# Tuning a minibinder against a bacterial MIP18 family-like protein

The target is a bacterial MIP18 family-like domain-containing protein, and the sequence here may be just one domain of it. The site is a largely acidic helical surface, with a few nonpolar side chains and neighbouring loops that offer exposed backbone.

Target sequence: MSETLEMKPASEEELREALYDVVDPELGIDVVNLGLIYGIHIDDSNVATIDMTLTSAACPLTDVIEDQAKSATDGLVSELRINWVWMPPWGPDKITDDGREQLRALGFNV

Starting minibinder, 87 residues: SRMMAIARLLLIAMRFKMRGDKRAYYKIRALARKLERREGGLYEAFVDVVRDARRRGMSREDARLMLDAAREVLSRRDFERFRRLAQ

Backbone model:
Amino acid sequence: MSETLEMKPASEEELREALYDVVDPELGIDVVNLGLIYGIHIDDSNVATIDMTLTSAACPLTDVIEDQAKSATDGLVSELRINWVWMPPWGPDKITDDGREQLRALGFNV
Amino acid sequence: SRMMAIARLLLIAMRFKMRGDKRAYYKIRALARKLERREGGLYEAFVDVVRDARRRGMSREDARLMLDAAREVLSRRDFERFRRLAQ
Repeated sequence: MSETLEMKPASEEELREALYDVVDPELGIDVVNLGLIYGIHIDDSNVATIDMTLTSAACPLTDVIEDQAKSATDGLVSELRINWVWMPPWGPDKITDDGREQLRALGFNV
Repeated sequence: SRMMAIARLLLIAMRFKMRGDKRAYYKIRALARKLERREGGLYEAFVDVVRDARRRGMSREDARLMLDAAREVLSRRDFERFRRLAQ
């Protein structure tokens, strides 16, 4: 492993890409395409904070989503933190076109 | 074609993943996504990706795949600039 990797903070783009591997366990759709990511912040110590919201149905799933996020970003950041937020309220209009396509393939009327 | 370029990038990305280099994996995957979405700024993105991948031990075979991907999607002018930097 290159020493250069450990000396540079992760970029927002790298973190966003890793978050595509984090899925809502009830829908099977990633948190990026569901529109759950409200912000990505990286500080000078390579600590990442993700502002993430919830769908109304996802309330008991925060631990599962956090575990997936920590696993996906292990090796990219020194620490991953989730800042759970509710403003602005999430709605189906935040789902991306790719997310809608995936949901339609699963039988949802979106 | 753009789809061939995406396939080449994902192959390179997977080889880095198999070596345990998640940072290179996600960085190259992000470039493939830019191609999929037809985003601008491709020359700068390719330069950033190739410089990082070379520092992380990209093989000669993967360097050729990277050049092939860039040829498919960059303008002739930008590809020639990229090729010189990627030597």

All structures here, and all verdicts on whether a mutation helps, hurts or leaves binding alone, are computed rather than measured.

The starting binder meets the target through helix 2. At one end, its Lys22 and Arg23 hydrogen-bond to target backbone. In the middle, its Tyr26, Arg29 and Ala30 surround target Glu17. Farther along, binder Arg33 and Arg37 reach target Tyr20, and binder Lys34 pairs with target Glu13. Each variant is made from the best design so far, the incumbent, and compared with it.

## 1. Y26R

Y26R scores far below the starting design. Binder Tyr26 rests against target Glu17, Ala18 and Leu76 and hydrogen-bonds to Asp21, whereas the arginine variant cannot be placed reliably on the target. Extra positive charge might seem a good match for an acidic surface, but Ala18 and Leu76 form a nonpolar patch that probably accommodates a charged group poorly.

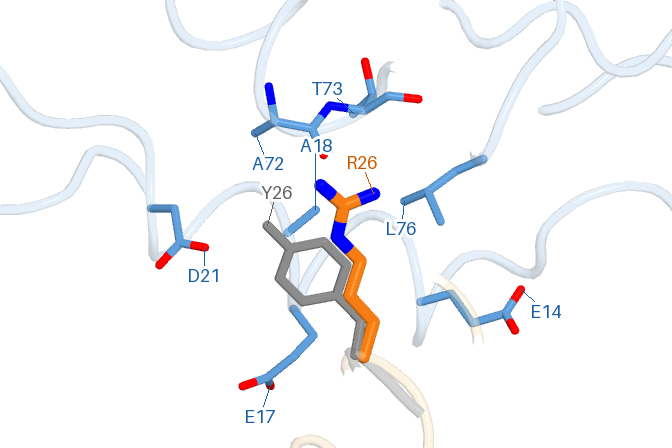
Y26R laid onto the incumbent's pose, with the old side chain gray, the new one orange and target residues, including Glu17, Ala18, Asp21 and Leu76, blue. In every panel, a dashed line is a polar contact in that particular model; some don't hold up in repeat predictions, and the text doesn't count them.

## 2. K22E/R23F

The double mutation K22E/R23F ranks much lower than the incumbent. Binder Lys22 donates hydrogen bonds to the backbone of target Ser71 and Asp74. Binder Arg23 does the same for target Leu5, Lys8 and Pro9, while forming a salt bridge with Glu14 and leaning on Leu76. Neither glutamate nor phenylalanine can supply those side-chain donors, which may be why no dependable pose emerges. The two effects cannot be separated.

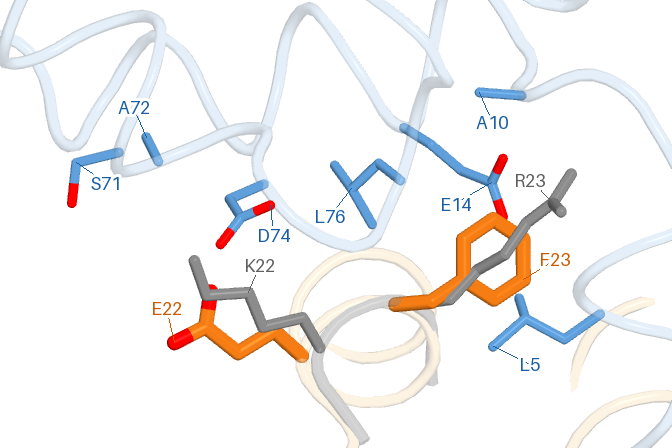
K22E/R23F overlaid on the incumbent's pose, near target Leu5, Glu14, Ser71, Asp74 and Leu76.

## 3. K27L/R29P

With K27L/R29P, the design scores far below the incumbent. Binder Lys27 only grazes target Glu14, but binder Arg29 forms salt bridges with target Glu17 and Asp21, lies along Glu17 and hydrogen-bonds to its backbone. The variant's placement is uncertain. Proline is the likelier culprit, since it removes that chemistry and tends to disrupt helices, though it is not tested alone.

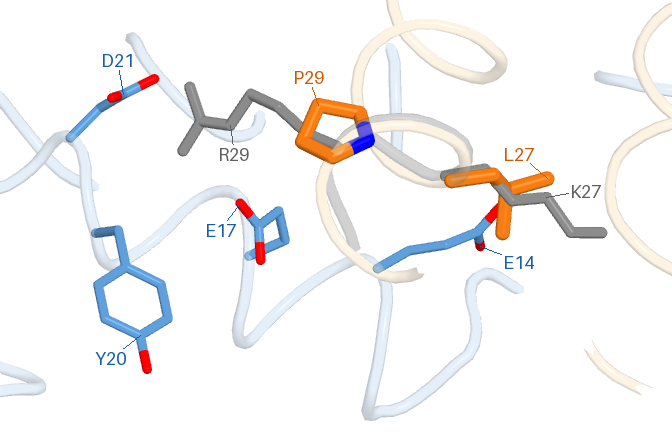
K27L/R29P superimposed on the incumbent's pose, with target Glu14, Glu17, Tyr20 and Asp21.

## 4. R29H/R55L

R29H/R55L ranks far lower, and the prediction settles on no clear binding mode. Histidine is shorter than arginine and mostly neutral, so at binder position 29 it would struggle to bridge target Glu17 and Asp21. Binder Arg55, in helix 3, has no lasting contact with the target, although its replacement could matter indirectly.

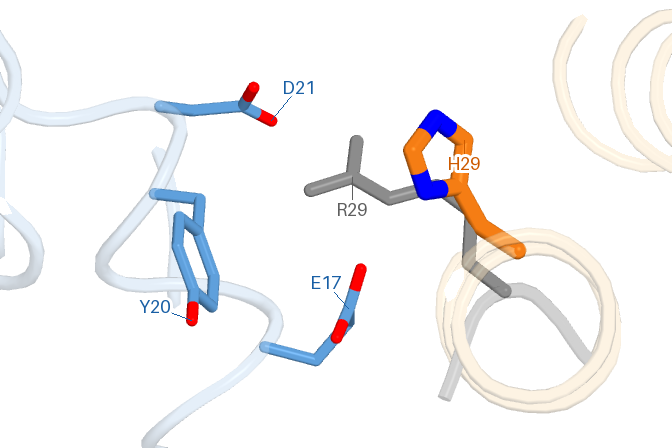
R29H beside target Glu17, Tyr20 and Asp21.

## 5. R23F/Y25K

Combining R23F/Y25K puts the variant far below the incumbent. Binder Tyr25 makes no consistent target contact at this stage, so the obvious loss is binder Arg23, with its backbone hydrogen bonds and its salt bridge to target Glu14. That remains an inference, as two residues change and the modelled complex is too uncertain to inspect.

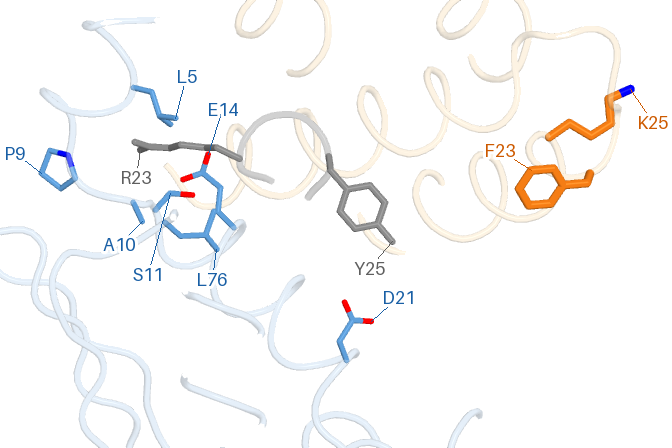
R23F/Y25K laid onto the incumbent's pose, among target Leu5, Pro9, Glu14, Asp21 and Leu76.

## 6. R23I/Y26V

R23I/Y26V also ranks much lower. The original binder residues both touch target Leu76 and both make polar contacts, including Arg23 with target Glu14 and Tyr26 with target Asp21. Their branched, nonpolar replacements cannot make those polar contacts, and no convincing pose results. The pair does not tell us whether either mutation would be tolerated alone.

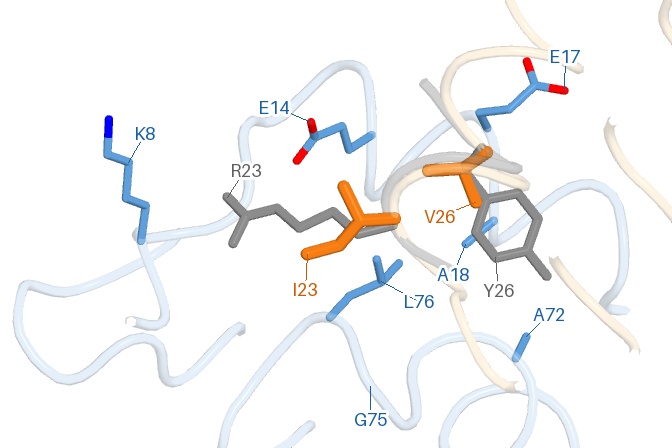
R23I/Y26V with target Lys8, Glu14, Glu17, Ala18 and Leu76.

## 7. R29M

On its own, R29M scores far below the incumbent, which is still the starting design. Methionine keeps much of arginine's length and flexibility but cannot form the salt bridges to target Glu17 and Asp21 or donate the hydrogen bond to Glu17's backbone. The binder no longer docks reliably, suggesting that position 29 needs its charged tip as well as its bulk.

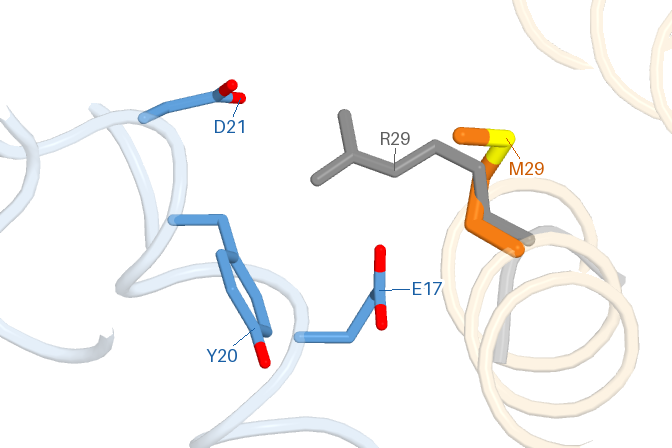
R29M facing target Glu17, Tyr20 and Asp21.

## 8. K27Q/A30M

K27Q/A30M ranks higher and becomes the incumbent, so both mutations carry forward. Where binder Lys27 hardly reached target Glu14, Gln27 hydrogen-bonds to it and packs against it. Binder Met30 keeps alanine's contacts with target Glu13 and Glu17 and adds Glu14. Nearby, binder Arg23 gains packing against target Lys8.

Glutamate has a short hydrocarbon stem beneath its charge, and a flexible methionine can lie across several such stems. Both mutations plausibly improve the fit, but neither can be credited separately.

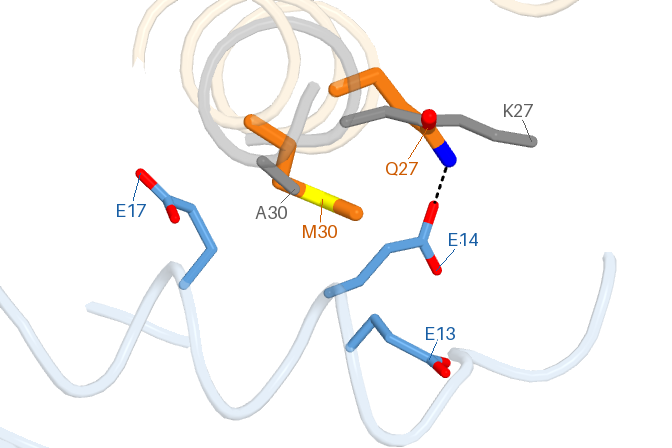
K27Q/A30M against target Glu13, Glu14 and Glu17.

## 9. R29Y

Against the new incumbent, R29Y ranks far lower. Binder Arg29's links to target Glu17 and Asp21 give way to a complex with no trustworthy geometry. Tyrosine can pack and donate a hydrogen bond, but it is neutral and its ring is rigid. Together with R29M, this points to a need for positive charge between the two carboxylates.

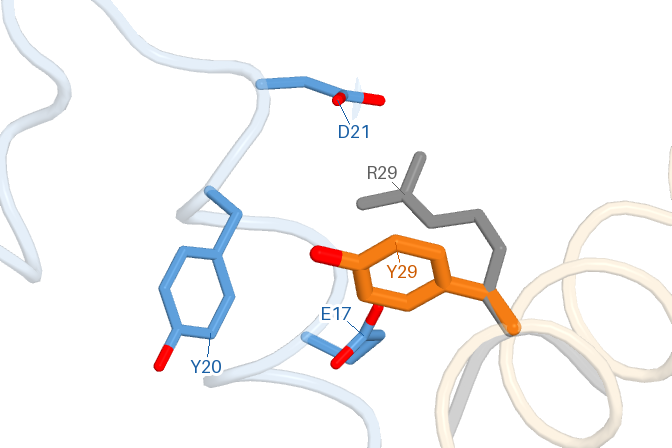
R29Y overlaid on the incumbent's pose, by target Glu17, Tyr20 and Asp21.

## 10. R23F/E72R

The R23F/E72R variant scores far below the incumbent. Binder Phe23 still packs against target Glu14 and Leu76 and reaches Ala10, but arginine's salt bridge to Glu14 and its contacts with target Lys8, including the backbone hydrogen bond, are gone. Binder position 72, in helix 4, has no stable target contact before or after. The simplest reading is that packing cannot replace the polar contacts at 23, although E72R may contribute.

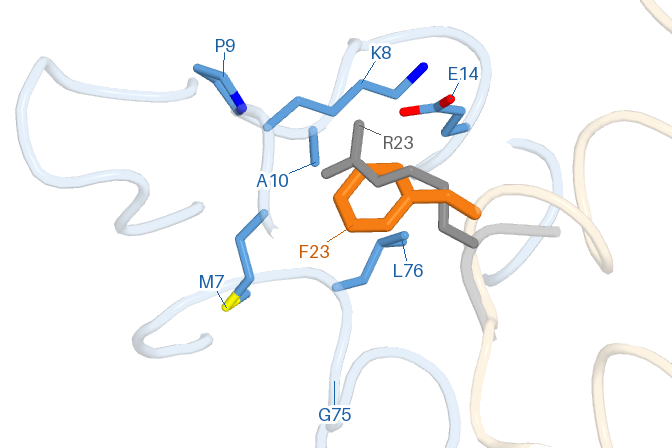
R23F among target Lys8, Ala10, Glu14 and Leu76.

## 11. R29S/R37Y

A much lower ranking follows from R29S/R37Y. Serine is uncharged and probably too short to stand in for binder Arg29 between target Glu17 and Asp21. The second mutation removes binder Arg37, which hydrogen-bonds to target Tyr20. With no credible pose to examine, and with changes at 29 costly by themselves, this says little about position 37.

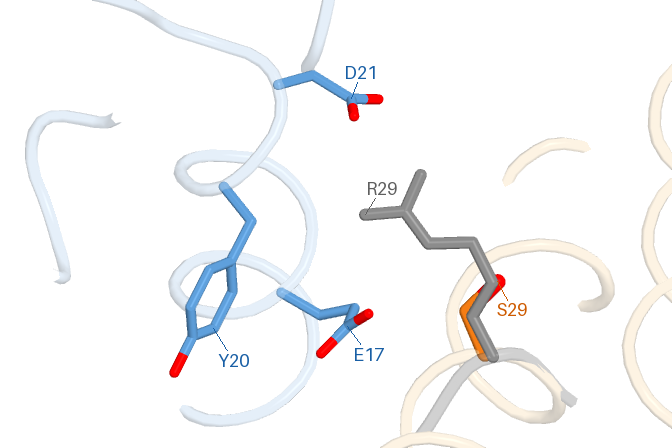
R29S next to target Glu17, Tyr20 and Asp21.

## 12. Y26I/R76E

Y26I/R76E scores above the incumbent and replaces it. Going in, binder Tyr26 hydrogen-bonds to the backbone of target Ala72. Ile26 gives up that bond, keeps the packing with target Glu17, Ala18 and Leu76, and adds Glu14.

Neighbouring contacts shift too. Binder Lys22 picks up a hydrogen bond to the Ala72 backbone and touches target Gly75, and binder Arg33 now packs against target Glu17, while binder Arg23 loses its packing with target Lys8. A compact hydrophobic residue may let the helix seat better. However, R76E in binder helix 5 comes with it, and although neither residue there engages the target, it could share the credit.

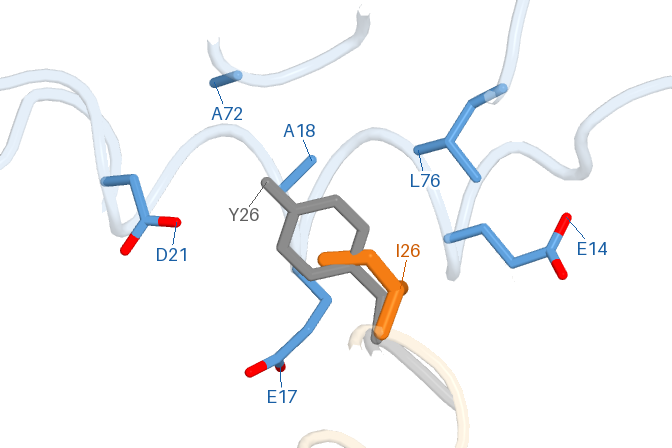
Y26I with target Glu14, Glu17, Ala18, Asp21, Ala72 and Leu76.

## 13. L10E

The single mutation L10E ranks higher and is kept in the new incumbent. Binder position 10 lies in helix 1, and neither leucine nor glutamate makes a persistent contact with the target. The contacts do not explain this gain. An effect on the binder's own structure or charge balance is possible, but speculative.

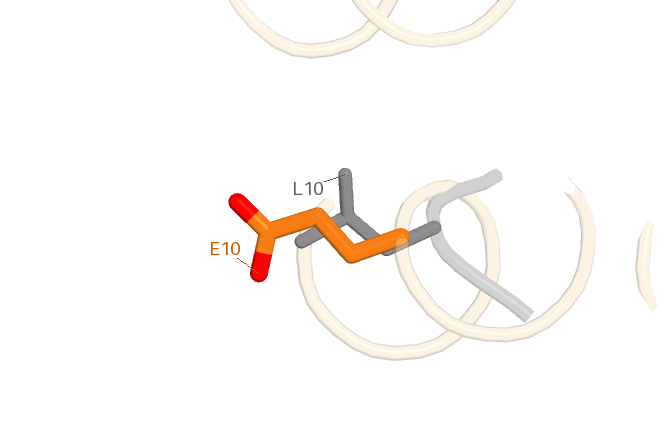
L10E on the binder, with no target residue near enough to draw.

## 14. K22P

K22P scores below the incumbent. Binder Lys22 hydrogen-bonds to the backbone of target Ser71, Ala72 and Asp74 and lies against Gly75 and Leu76, while Pro22 retains only the Gly75 contact. Lysine's ammonium group suits the carbonyls left exposed where a target helix ends, and losing that interaction probably accounts for the drop. The penalty is milder than those at binder position 29.

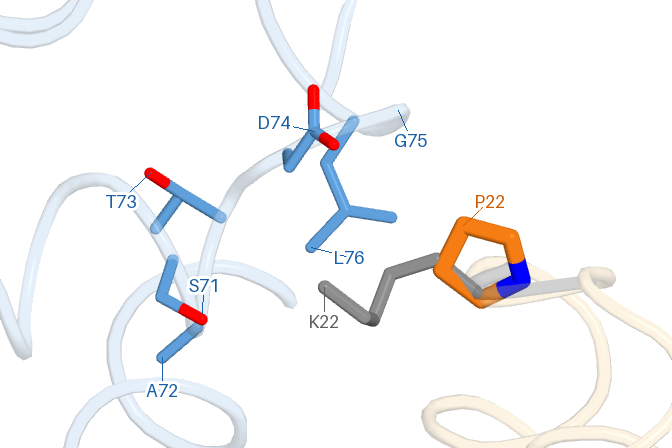
K22P beside the target stretch from Ser71 to Leu76.

## 15. R33W

With R33W, the design ranks far lower. Binder Arg33 packs against target Glu17 and Tyr20 and forms a salt bridge with Glu17, but the tryptophan variant finds no well-defined position on the target. An aromatic ring might look like a good partner for Tyr20, yet the lost charge, the added bulk or both appear to outweigh any benefit.

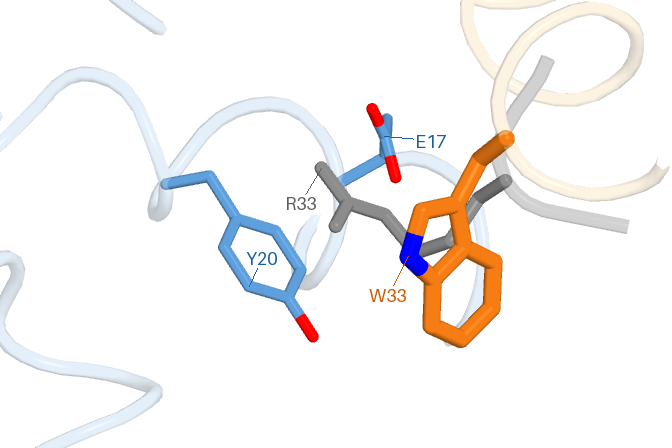
R33W near target Glu17 and Tyr20.

## 16. R33Q

R33Q likewise scores far below the incumbent. Binder Gln33 only brushes target Glu17, losing both the salt bridge and the packing against target Tyr20. Since a smaller polar residue also does badly, crowding alone is unlikely to explain this position. Arginine's combination of reach and charge seems to be what matters.

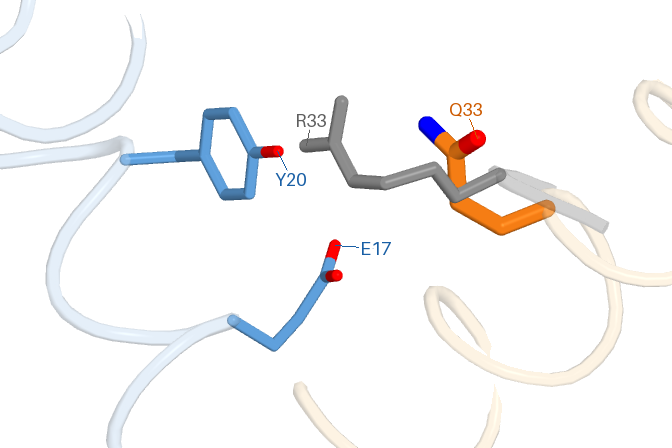
R33Q with target Glu17 and Tyr20.

## 17. K22R/R23F

K22R/R23F ranks much lower, and the incumbent stands. Of lysine's hydrogen bonds, binder Arg22 keeps only the one to the backbone of target Ser71, and its packing moves to Ala72 and Thr73. Binder Phe23 touches target Leu76 but loses arginine's hold on Lys8 and Glu14.

Target Asp21 gains a salt bridge from binder Lys17 and packing from binder Tyr25, evidently without making up the difference. Every variant containing R23F falls far below its incumbent, which implicates that mutation, although it never appears alone.

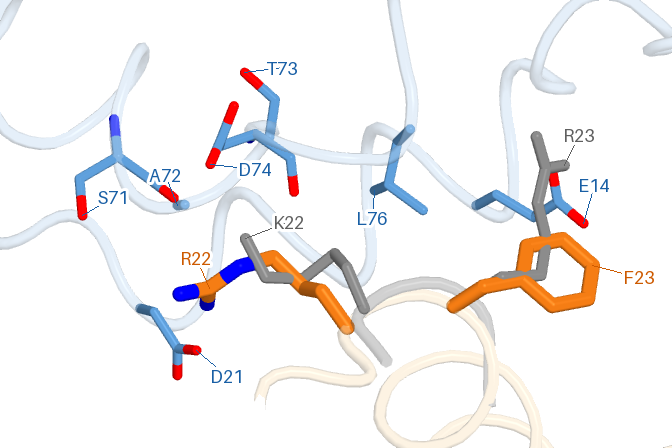
K22R/R23F with target Glu14, Asp21, Ser71, Ala72, Thr73 and Leu76.

## The resulting design

The best design is the incumbent from variant 13. It carries L10E/Y26I/K27Q/A30M/R76E, ranks far higher than the start and has a confidently predicted interface.

Final sequence: SRMMAIARLELIAMRFKMRGDKRAYIQIRMLARKLERREGGLYEAFVDVVRDARRRGMSREDARLMLDAAREVLSERDFERFRRLAQ

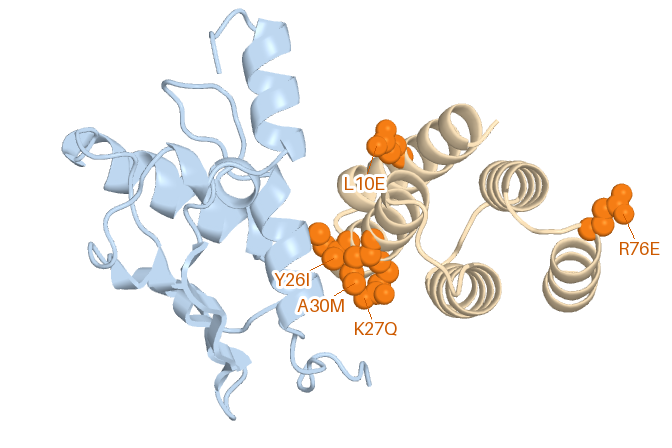
The whole final complex, with the target pale blue, the binder pale orange and side chains that differ from the start as orange spheres.

## What this target wants from a binder

The predictions favor a helix that presents long, positively charged side chains at specific places. The clearest cases are binder Arg29, bridging target Glu17 and Asp21, and binder Arg33, pairing with Glu17 while resting on Tyr20. Binder Lys22 serves the backbone around target Ser71 to Asp74. Binder Arg23 links target Glu14 and the Lys8 backbone, though its importance is inferred only from paired mutations.

Between these anchors, the favored binder has a compact hydrophobic Ile26 over target Ala18 and Leu76, a flexible Met30 across the target's glutamate stems, and a polar Gln27 hydrogen-bonding to target Glu14. Each arrives as part of a pair. Binder Tyr25 and Arg37 add modelled hydrogen bonds to target Asp21 and Tyr20 respectively, and L10E shows that positions outside the interface can also move the ranking.

For predicted binding, avoid trading the arginines at 23, 29 and 33 for neutral residues, even large aromatic ones, and avoid proline in place of a charged anchor. Avoid arginine at 26 as well: acidic as this target is, the predictions favor positive charge where carboxylates or backbone carbonyls can receive it, and hydrocarbon over the nonpolar patch.